# Mutating an antibody Fv against an Lrp/AsnC family regulator

The starting design is an antibody Fv set against an Lrp/AsnC family transcriptional regulator from Actinomadura syzygii. Every structure and outcome here is a computed prediction, and none has been checked by experiment.

Target sequence: MVRAYVLIQVGTGEVLAHRAAIARVDGVVAVSAVVGPYDAIGLVEADTLDGLERITVEGIQAVAGVTRTITCPVRGSGTAIETSHRMTRRTPTEPPATAQTA

Starting design: VH: QVHLVQSGAEVKEPGSSVTVSCKASGGSSSTYARSWVRQAPGQGLEWMGGIIPSRGITTSAQRFQGRVTFTADESTTTVYMDLSSLRSDDTAVYYCARTKFYYEGLFDSPTHFGFESWGQGTLVTVSS VL: EIVMTQSPATLSLSSGERATLSCRASRSVDNKLAWYQQKPGQAPRLLIYDASSLATGFSARFAGSGSGTEFTLTISSLQSEDSAIYYCQQYLDGSSYTFGQGTKVEIK

Structure prediction before any mutation:
């Protein structure tokens, strides 16, 4: 799995109006409104670097109002191997009630 | 488009258990959750719980706690619902459904959108 | 647990009429409300999410509105293919997603 932070600029500066649309993009894990030269920071996950680029270019940049993105891949992401996780059926732990969506 | 395919219909005795499978074909992503919703004959929809395989998180609706277990096999993009101690009022069509999740802040519970994809349903009949 | 209550139970209208379906939550669910359409023998289909956003594959004749505790689904010009049961569902509380009991829409 490859992870990246994506700096997101919105033409109007009103990121709250666009947060849901950005969050609907497949591979977007989080969207935080921020103060600074960019209006939001997204966290994205993909299986490959090509997948990461597709999420940003075809997904996030296609959202109405998004004018610019800068992709910052997480150092060392995608080098970890979890072979047993991907090759075996497993029983997940039951989390606290306030910690899940299903 | 993702396509959710469920296992076939089952007839069960009271007190037994059932496992319903749900395979996602046409794509898999770490940002999706799978839920189970059942519908008794002529009745409304009832959410049972679900699983976020990428996060190792399960949730069971309070009325099914102790009787339902959700598991996943990510290599086959398949999730499973195991319902135990069956009784006649468990007769229903069991649907799997998929929703996109995301986080808005640190330590927040994930949020999501409605169930955008549904399986074909699995009829489980518990003899009376 | 958040209880969702729909009204009316059945709505019988002529083709071309405006249908209005109501959904009330026992406490605020903000905009975390979906509407589903279910036809006989089929799985539900997502129609509206986040109270007012139209899902892919549905006509703009469908509109959702409301926030907090009171929500409305409107069908501006009822057509024969709209005959179905409509369910609202809250997804604010991740430990207990609840559905309304449904509103059956019929064409006279």
């Amino acid at each position: 799995m490859v992870r990246a932070y994506v700096l997101i600029q919105v033409g109007t500066g009103e990121v709250l109006a666009h947060r849901a649309a950005i969050a609907r993009v497949d591979g977007v894990v989080a969207v935080s409104a921020v103060v600074g030269p960019y209006d939001a920071i997204g966290l994205v996950e993909a299986d490959t670097l090509d997948g990461l680029e597709r999420i940003t270019v075809e997904g996030i940049q296609a959202v109405a109002g998004v004018t610019r993105t800068i992709t910052c891949p997480v150092r060392g992401s995608g080098t970890a191997i979890e072979t047993s996780h991907r090759m075996t059926r497993r029983t997940p732990t039951e989390p606290p009630a306030t910690a899940q969506t299903a | 488009q993702v396509h959710l395919v469920q296992s076939g219909a089952e007839v069960k005795e009271p007190g037994s258990s059932v496992t319903v499978s749900c395979k996602a074909s046409g794509g898999s992503s770490s940002t999706y959750a799978r839920s189970w919703v059942r519908q008794a004959p002529g009745q409304g929809l009832e959410w049972m719980g679900g699983i976020i395989p990428s996060r190792g998180i399960t949730t069971s609706a309070q009325r099914f706690q102790g009787r339902v277990t959700f598991t996943a096999d990510e290599s086959t993009t398949t999730v499973y619902m195991d319902l135990s101690s069956l009784r006649s009022d468990d007769t229903a069509v069991y649907y799997c459904a998929r929703t996109k999740f995301y986080y808005e802040g640190l330590f927040d519970s994930p949020t999501h959108f409605g169930f955008e994809s549904w399986g074909q349903g699995t009829l489980v009949t518990v003899s009376s | 647990e958040i209880v969702m209550t729909q009204s009316p139970a059945t709505l019988s209208l002529s083709s071309g009429e405006r249908a209005t379906l109501s959904c009330r939550a026992s406490r605020s669910v903000d905009n975390k409300l979906a509407w589903y359409q279910q036809k006989p023998g089929q799985a539900p289909r997502l129609l509206i999410y986040d109270a007012s956003s139209l899902a892919t594959g549905f006509s703009a004749r469908f509109a959702g509105s409301g926030s907090g505790t009171e929500f409305t689904l409107t069908i501006s010009s009822l057509q024969s293919e709209d005959s179905a049961i409509y369910y609202c569902q809250q997804y604010l509380d991740g430990s207990s997603y609840t559905f309304g009991q449904g509103t059956k829409v019929e064409i006279k």

Residues are numbered sequentially along each chain, not by an antibody convention. The heavy chain makes most of the contacts. In CDR-H3, Y103 pairs its backbone with that of target V29 and V31, F113 lies against the target helix carrying A20, A23 and R24, and E104 and E116 form salt bridges to target R19 and R24, respectively. CDR-H1 and CDR-H2 reach the region around target D26 and E45, while light-chain Y49 rests against target R24. Several binder residues also touch the target's C-terminal end.

## Mutant 1: heavy-chain R55K

Heavy-chain R55, in CDR-H2, forms a salt bridge with target E45 but also sits near the like charge of target R3. Replacing it with lysine is predicted to diminish binding, so the starting design remains the parent sequence.

K55 makes no lasting contact, the pose shifts, and heavy-chain T31 loses its hold on target G27. Positive charge alone seems insufficient: the bridge may need arginine's longer reach and broad guanidinium group.

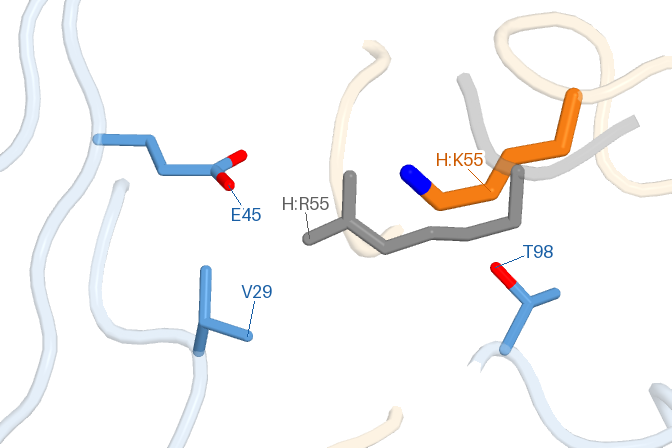
Heavy-chain R55K, with the old side chain in gray, the new one in orange, and target V29, E45 and T98 in blue. In every panel, a dashed line is a polar contact in that particular model; the text follows the consensus of the predictions, so the two can differ.

## Mutant 2: heavy-chain R55N and Y103F

R55, the partner of target E45, becomes asparagine, while Y103, which lies along target V29 to V31, becomes phenylalanine. Together they are predicted to diminish binding sharply, and neither is kept.

F103 retains the tyrosine's backbone hydrogen bonds and packing, whereas N55 has no stable partner. The binder moves, separating heavy-chain S29 from target D26 and heavy-chain T31 from target G27. The lost salt bridge is the likelier cause, although the two mutations are not separated here.

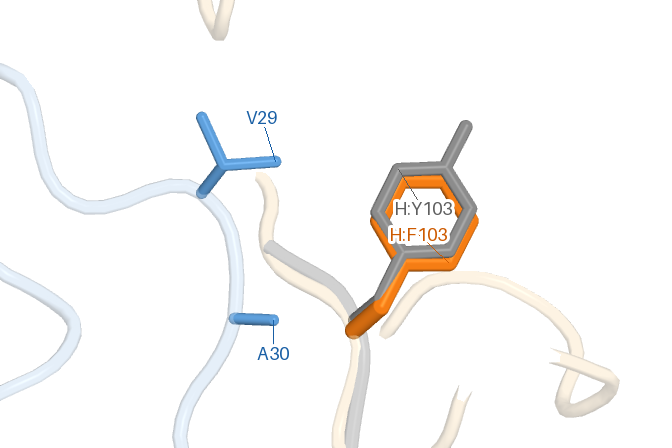
Heavy-chain Y103F beside target V29 and A30.

## Mutant 3: light-chain L92I

Light-chain L92, in CDR-L3, has no persistent contact with the target. With isoleucine in its place, predicted binding is essentially unchanged, and the parent sequence stands.

I92 does not engage the target either. An exchange of similar hydrophobic residues outside the contact surface probably matters little.

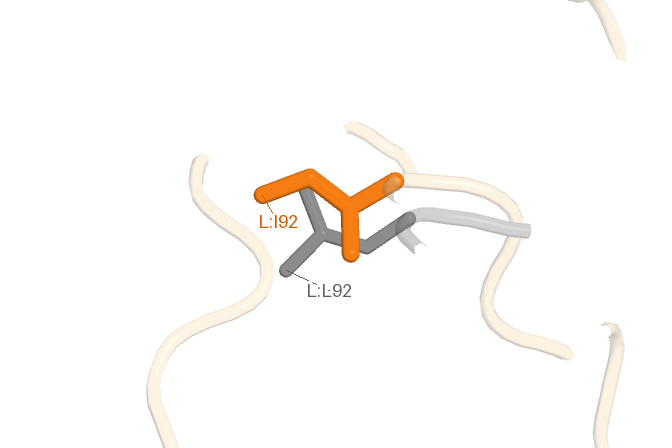
Light-chain L92I, with no target residue near enough to show.

## Mutant 4: heavy-chain H112F

In CDR-H3, H112 leans against T101 near the target's C-terminus. Phenylalanine here is predicted to boost binding, and this mutant becomes the parent sequence.

F112 itself makes no regular contact. The pose adjusts, however, so that heavy-chain E104 gains a backbone hydrogen bond to target S32 and light-chain D50 gains a salt bridge to target R24. The benefit appears indirect, perhaps arising from how the loop settles.

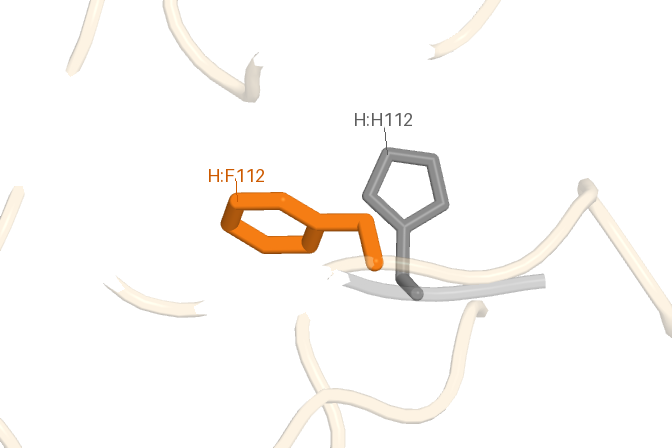
Heavy-chain H112F, with the earlier binder overlaid on the new pose and no target residue in range.

## Mutant 5: heavy-chain F113D

The neighboring F113, now resting on target A23 and R24, is changed to aspartate. The mutation is predicted to diminish binding greatly and is discarded.

D113 touches target R24 and forms a salt bridge with it, but no longer covers A23. Heavy-chain E104 also loses its bridge to target R19 and its hydrogen bond to S32. An added charge pair apparently cannot replace a large nonpolar ring on this helix.

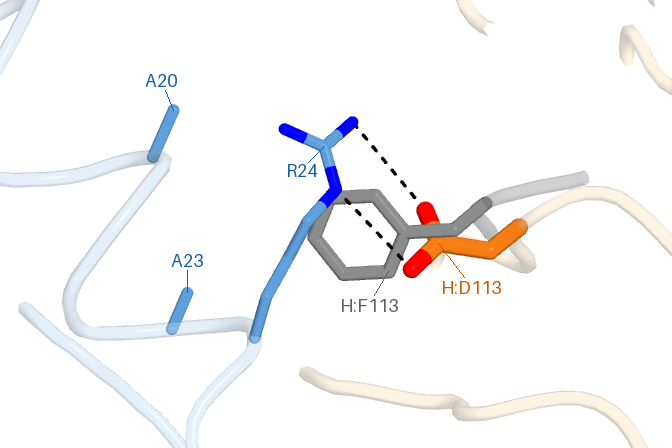
Heavy-chain F113D with target A20, A23 and R24.

## Mutant 6: heavy-chain R55K

Lysine again replaces the arginine that bridges to target E45, this time with H112F present. It is predicted to diminish binding, leaving the parent sequence as it is.

K55 finds no dependable partner, the binder shifts, and heavy-chain T31 loses its hydrogen bond to the backbone of target G27. The repeat supports a need for arginine's geometry.

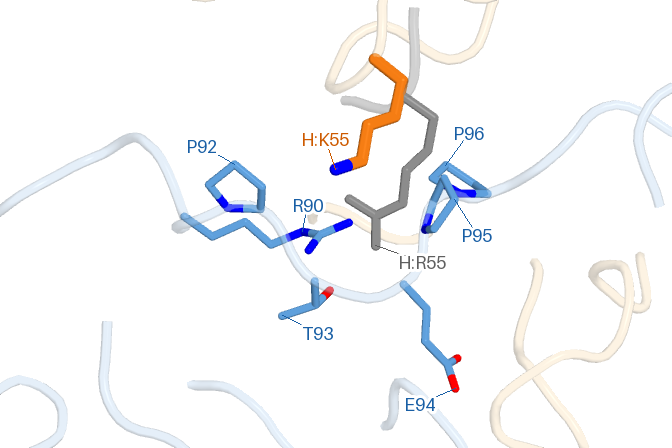
Heavy-chain R55K, with the earlier binder overlaid on the new pose, near target R90 and P92 to P96.

## Mutant 7: heavy-chain Y102I and F113D

Both mutations fall in CDR-H3, where Y102 contacts target R19 and A23, and F113 contacts target A23 and R24. The pair is predicted to diminish binding severely and is not carried forward.

The binder cannot be placed reliably, so no new contacts can be read. F113D is very damaging alone and could account for the result, which leaves the effect of Y102I unknown.

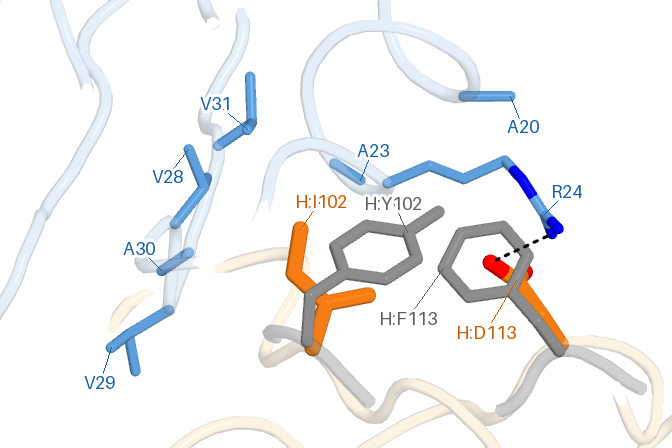
Heavy-chain Y102I and F113D with target A20, A23, R24 and V28 to V31.

## Mutant 8: heavy-chain S30R

S30, in CDR-H1, is hydrogen-bonded to target E45. An arginine at this position is predicted to boost binding, and S30R joins H112F in the parent sequence.

In the shifted pose, R30 forms a salt bridge with target E45 and lies against target M1. The gain plausibly comes from turning a neutral hydrogen bond into a charged one while adding packing from the longer side chain.

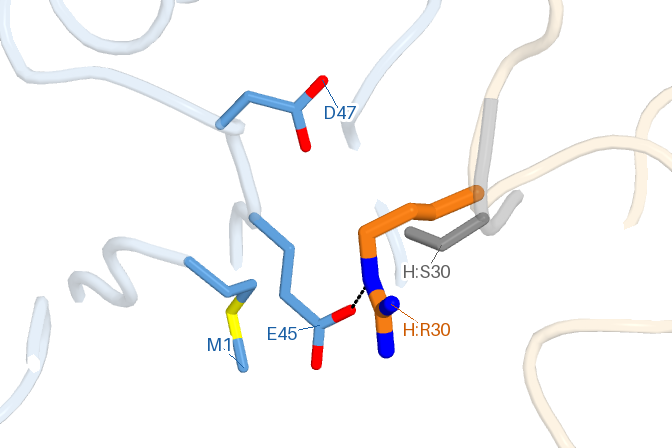
Heavy-chain S30R, with the earlier binder overlaid on the new pose, beside target M1, E45 and D47.

## Mutant 9: heavy-chain G114S

Serine replaces G114, a CDR-H3 residue with no consistent target contact. Predicted binding stays about level, and the mutation is not retained.

S114 and light-chain Y91 both gain hydrogen bonds to target R24. As the pose moves, though, heavy-chain Y103 loses contact with target A30 and V31, heavy-chain T31 leaves target V29, and heavy-chain R55 nears the positive target R3. Gains and losses seem to cancel.

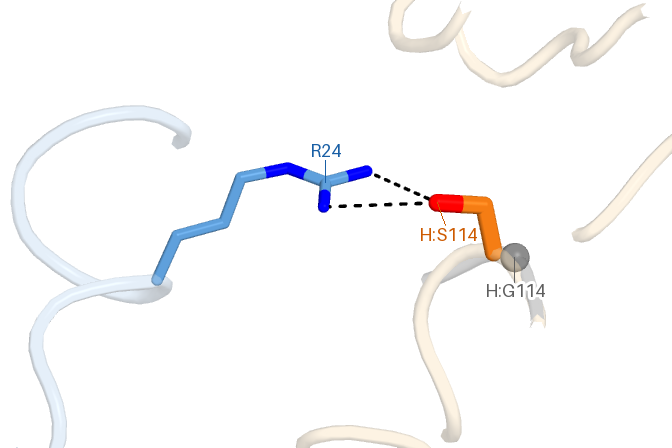
Heavy-chain G114S next to target R24.

## Mutant 10: heavy-chain F113E

In the current parent sequence, F113 covers target A20, A23 and R24. Substituting glutamate is predicted to diminish binding strongly, so phenylalanine stays.

No trustworthy pose emerges, and contacts cannot explain the result. By analogy with aspartate, a carboxylate probably suits the alanine patch poorly, even on a longer side chain.

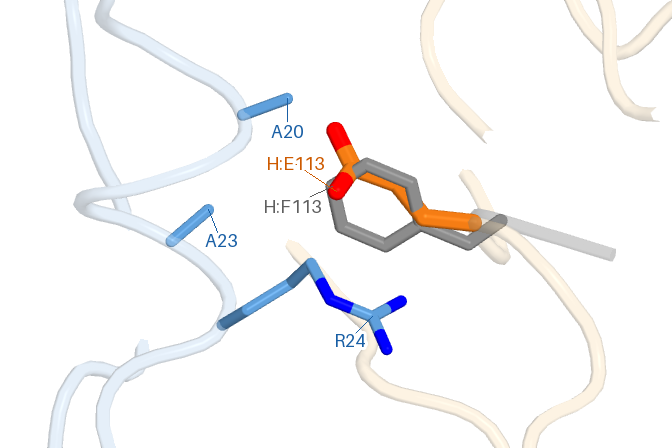
Heavy-chain F113E with target A20, A23 and R24.

## Mutant 11: heavy-chain G105N and F107G

Within CDR-H3, G105 only grazes target S32, and F107 has no sustained contact. Changing them to asparagine and glycine is predicted to boost binding, and both mutations enter the parent sequence.

N105 still just brushes target S32, and G107 does not engage the target. Between them, however, heavy-chain L106 now settles onto target A30 and L43. Moving the flexible glycine may let the loop present this leucine, but neither mutation can be credited alone.

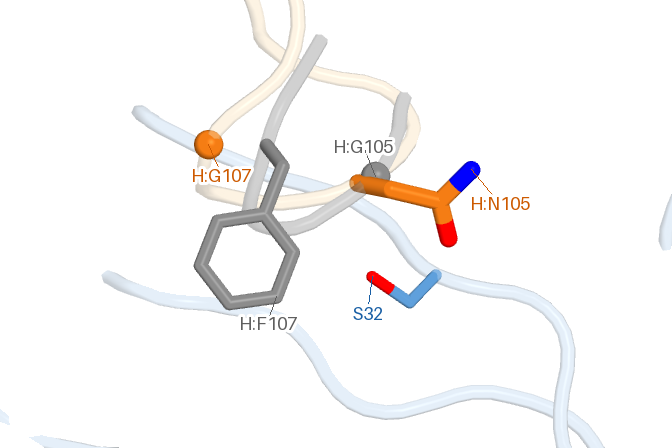
Heavy-chain G105N and F107G near target S32.

## Mutant 12: heavy-chain F113E

Glutamate is tried in the altered loop, where F113 still lies across target A20, A23 and R24. By a wide margin, it is predicted to diminish binding, and the parent sequence is retained.

E113 contacts target R24 and forms a salt bridge, but heavy-chain E116 loses its own bridge to that arginine. Heavy-chain Y102 and E104 also stop packing against target R19. The mutant seems merely to swap one acidic partner for another while uncovering the alanines.

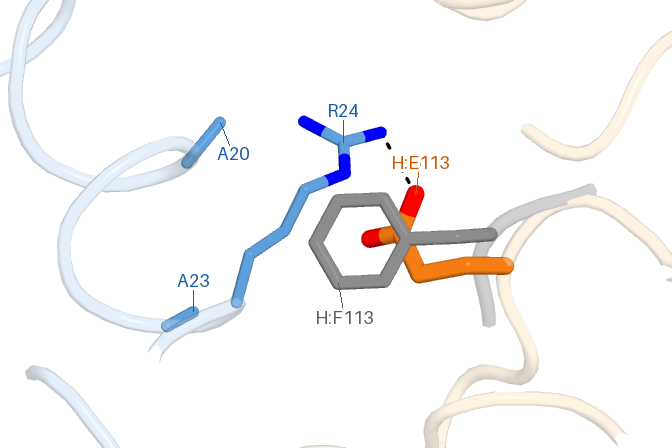
Heavy-chain F113E alongside target A20, A23 and R24.

## Mutant 13: heavy-chain Y32F and R55K

Y32, in CDR-H1, sits against target D26, and R55 pairs with target E45. The two conservative mutations are together predicted to diminish binding, and both are dropped.

F32 keeps the contact with target D26, but K55 again fails to hold E45. Heavy-chain R30 gains a bridge to target D47, while heavy-chain T31 loses a hydrogen bond to target D26. Given its earlier behavior alone, R55K is the probable cause.

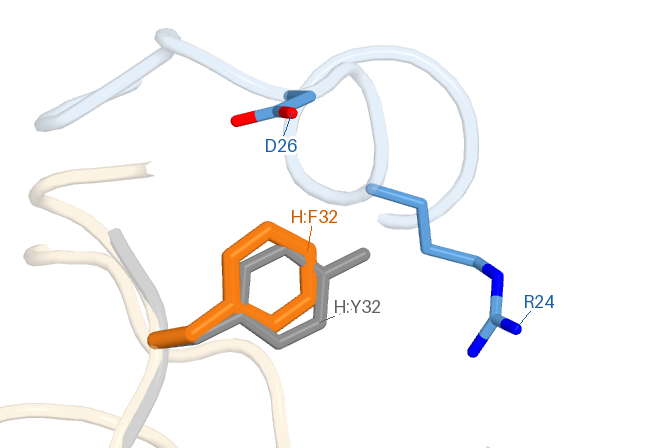
Heavy-chain Y32F with target R24 and D26.

## Mutant 14: heavy-chain Y102D

Y102 rests against target R19 and A23. Aspartate in its place is predicted to diminish binding, so the parent sequence keeps tyrosine.

D102 bridges to target R19, touches A23 and A30, and hydrogen-bonds to the V31 backbone. Heavy-chain N105 takes over backbone pairing with target V31 from heavy-chain Y103, which also leaves target A30, and heavy-chain E104 loses its bond to target S32. The new contacts probably do not repay the lost ring and disturbed strand pairing.

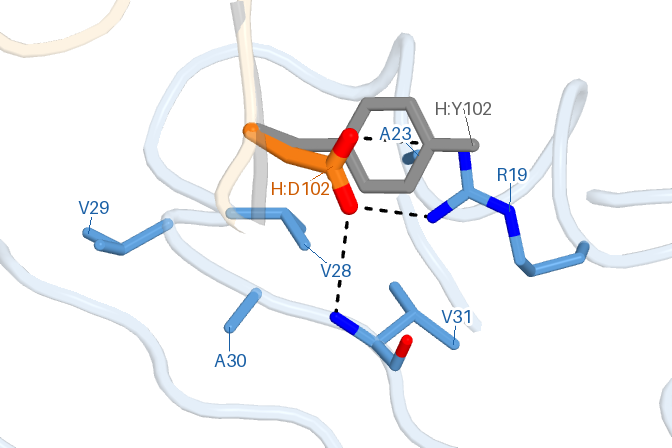
Heavy-chain Y102D with target R19, A23 and V28 to V31.

## Mutant 15: heavy-chain F113D

Aspartate returns at F113, whose ring spans target A20, A23 and R24. This is predicted to diminish binding steeply, and the mutation is rejected.

D113 touches and bridges to target R24, but the pose shifts and heavy-chain E116 loses its bridge there. Heavy-chain Y102 slips off target R19, and heavy-chain L106 off target A30. The ring likely helps seat the rest of the loop.

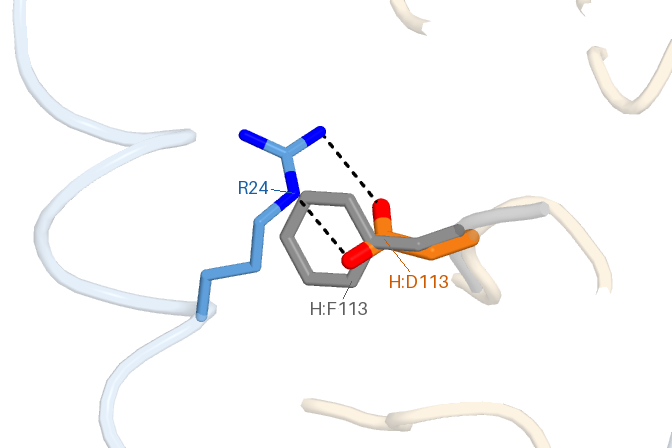
Heavy-chain F113D, with the earlier binder overlaid on the new pose, beside target R24.

## The resulting design

Mutant 11 is the best design overall, carrying heavy-chain S30R, G105N, F107G and H112F. Together these are predicted to boost binding greatly over the start, and the interface is modelled with confidence.

Final design: VH: QVHLVQSGAEVKEPGSSVTVSCKASGGSSRTYARSWVRQAPGQGLEWMGGIIPSRGITTSAQRFQGRVTFTADESTTTVYMDLSSLRSDDTAVYYCARTKFYYENLGDSPTFFGFESWGQGTLVTVSS VL: EIVMTQSPATLSLSSGERATLSCRASRSVDNKLAWYQQKPGQAPRLLIYDASSLATGFSARFAGSGSGTEFTLTISSLQSEDSAIYYCQQYLDGSSYTFGQGTKVEIK

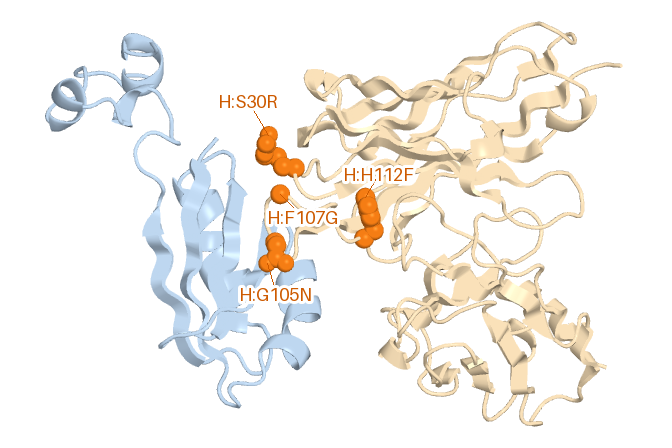
The whole final complex, with the target in pale blue, the binder in pale orange, and side chains that differ from the start as orange spheres.

## What this target wants from a binder

On the target helix, the predictions favor aromatic cover: heavy-chain F113 over target A20, A23 and R24, and heavy-chain Y102 over target R19 and A23. Acids are best avoided at both positions, even when they form salt bridges. The target's arginines already have partners, with heavy-chain E104 at R19, and heavy-chain E116 and light-chain D50 at R24.

At target E45, the predictions favor arginine at heavy-chain positions 30 and 55. Lysine at 55 consistently loses the bridge, as does asparagine in a double mutant.

Along the target strand, the favored design keeps heavy-chain Y103 backbone-paired with target V29 and V31, and places hydrophobic heavy-chain L106 on target A30 and L43. It also carries heavy-chain F112 and the N105 and G107 pair, which hardly touch the target and may instead shape CDR-H3. Overall, the predictions favor mutations that add contacts while preserving the helix packing and strand pairing already in place.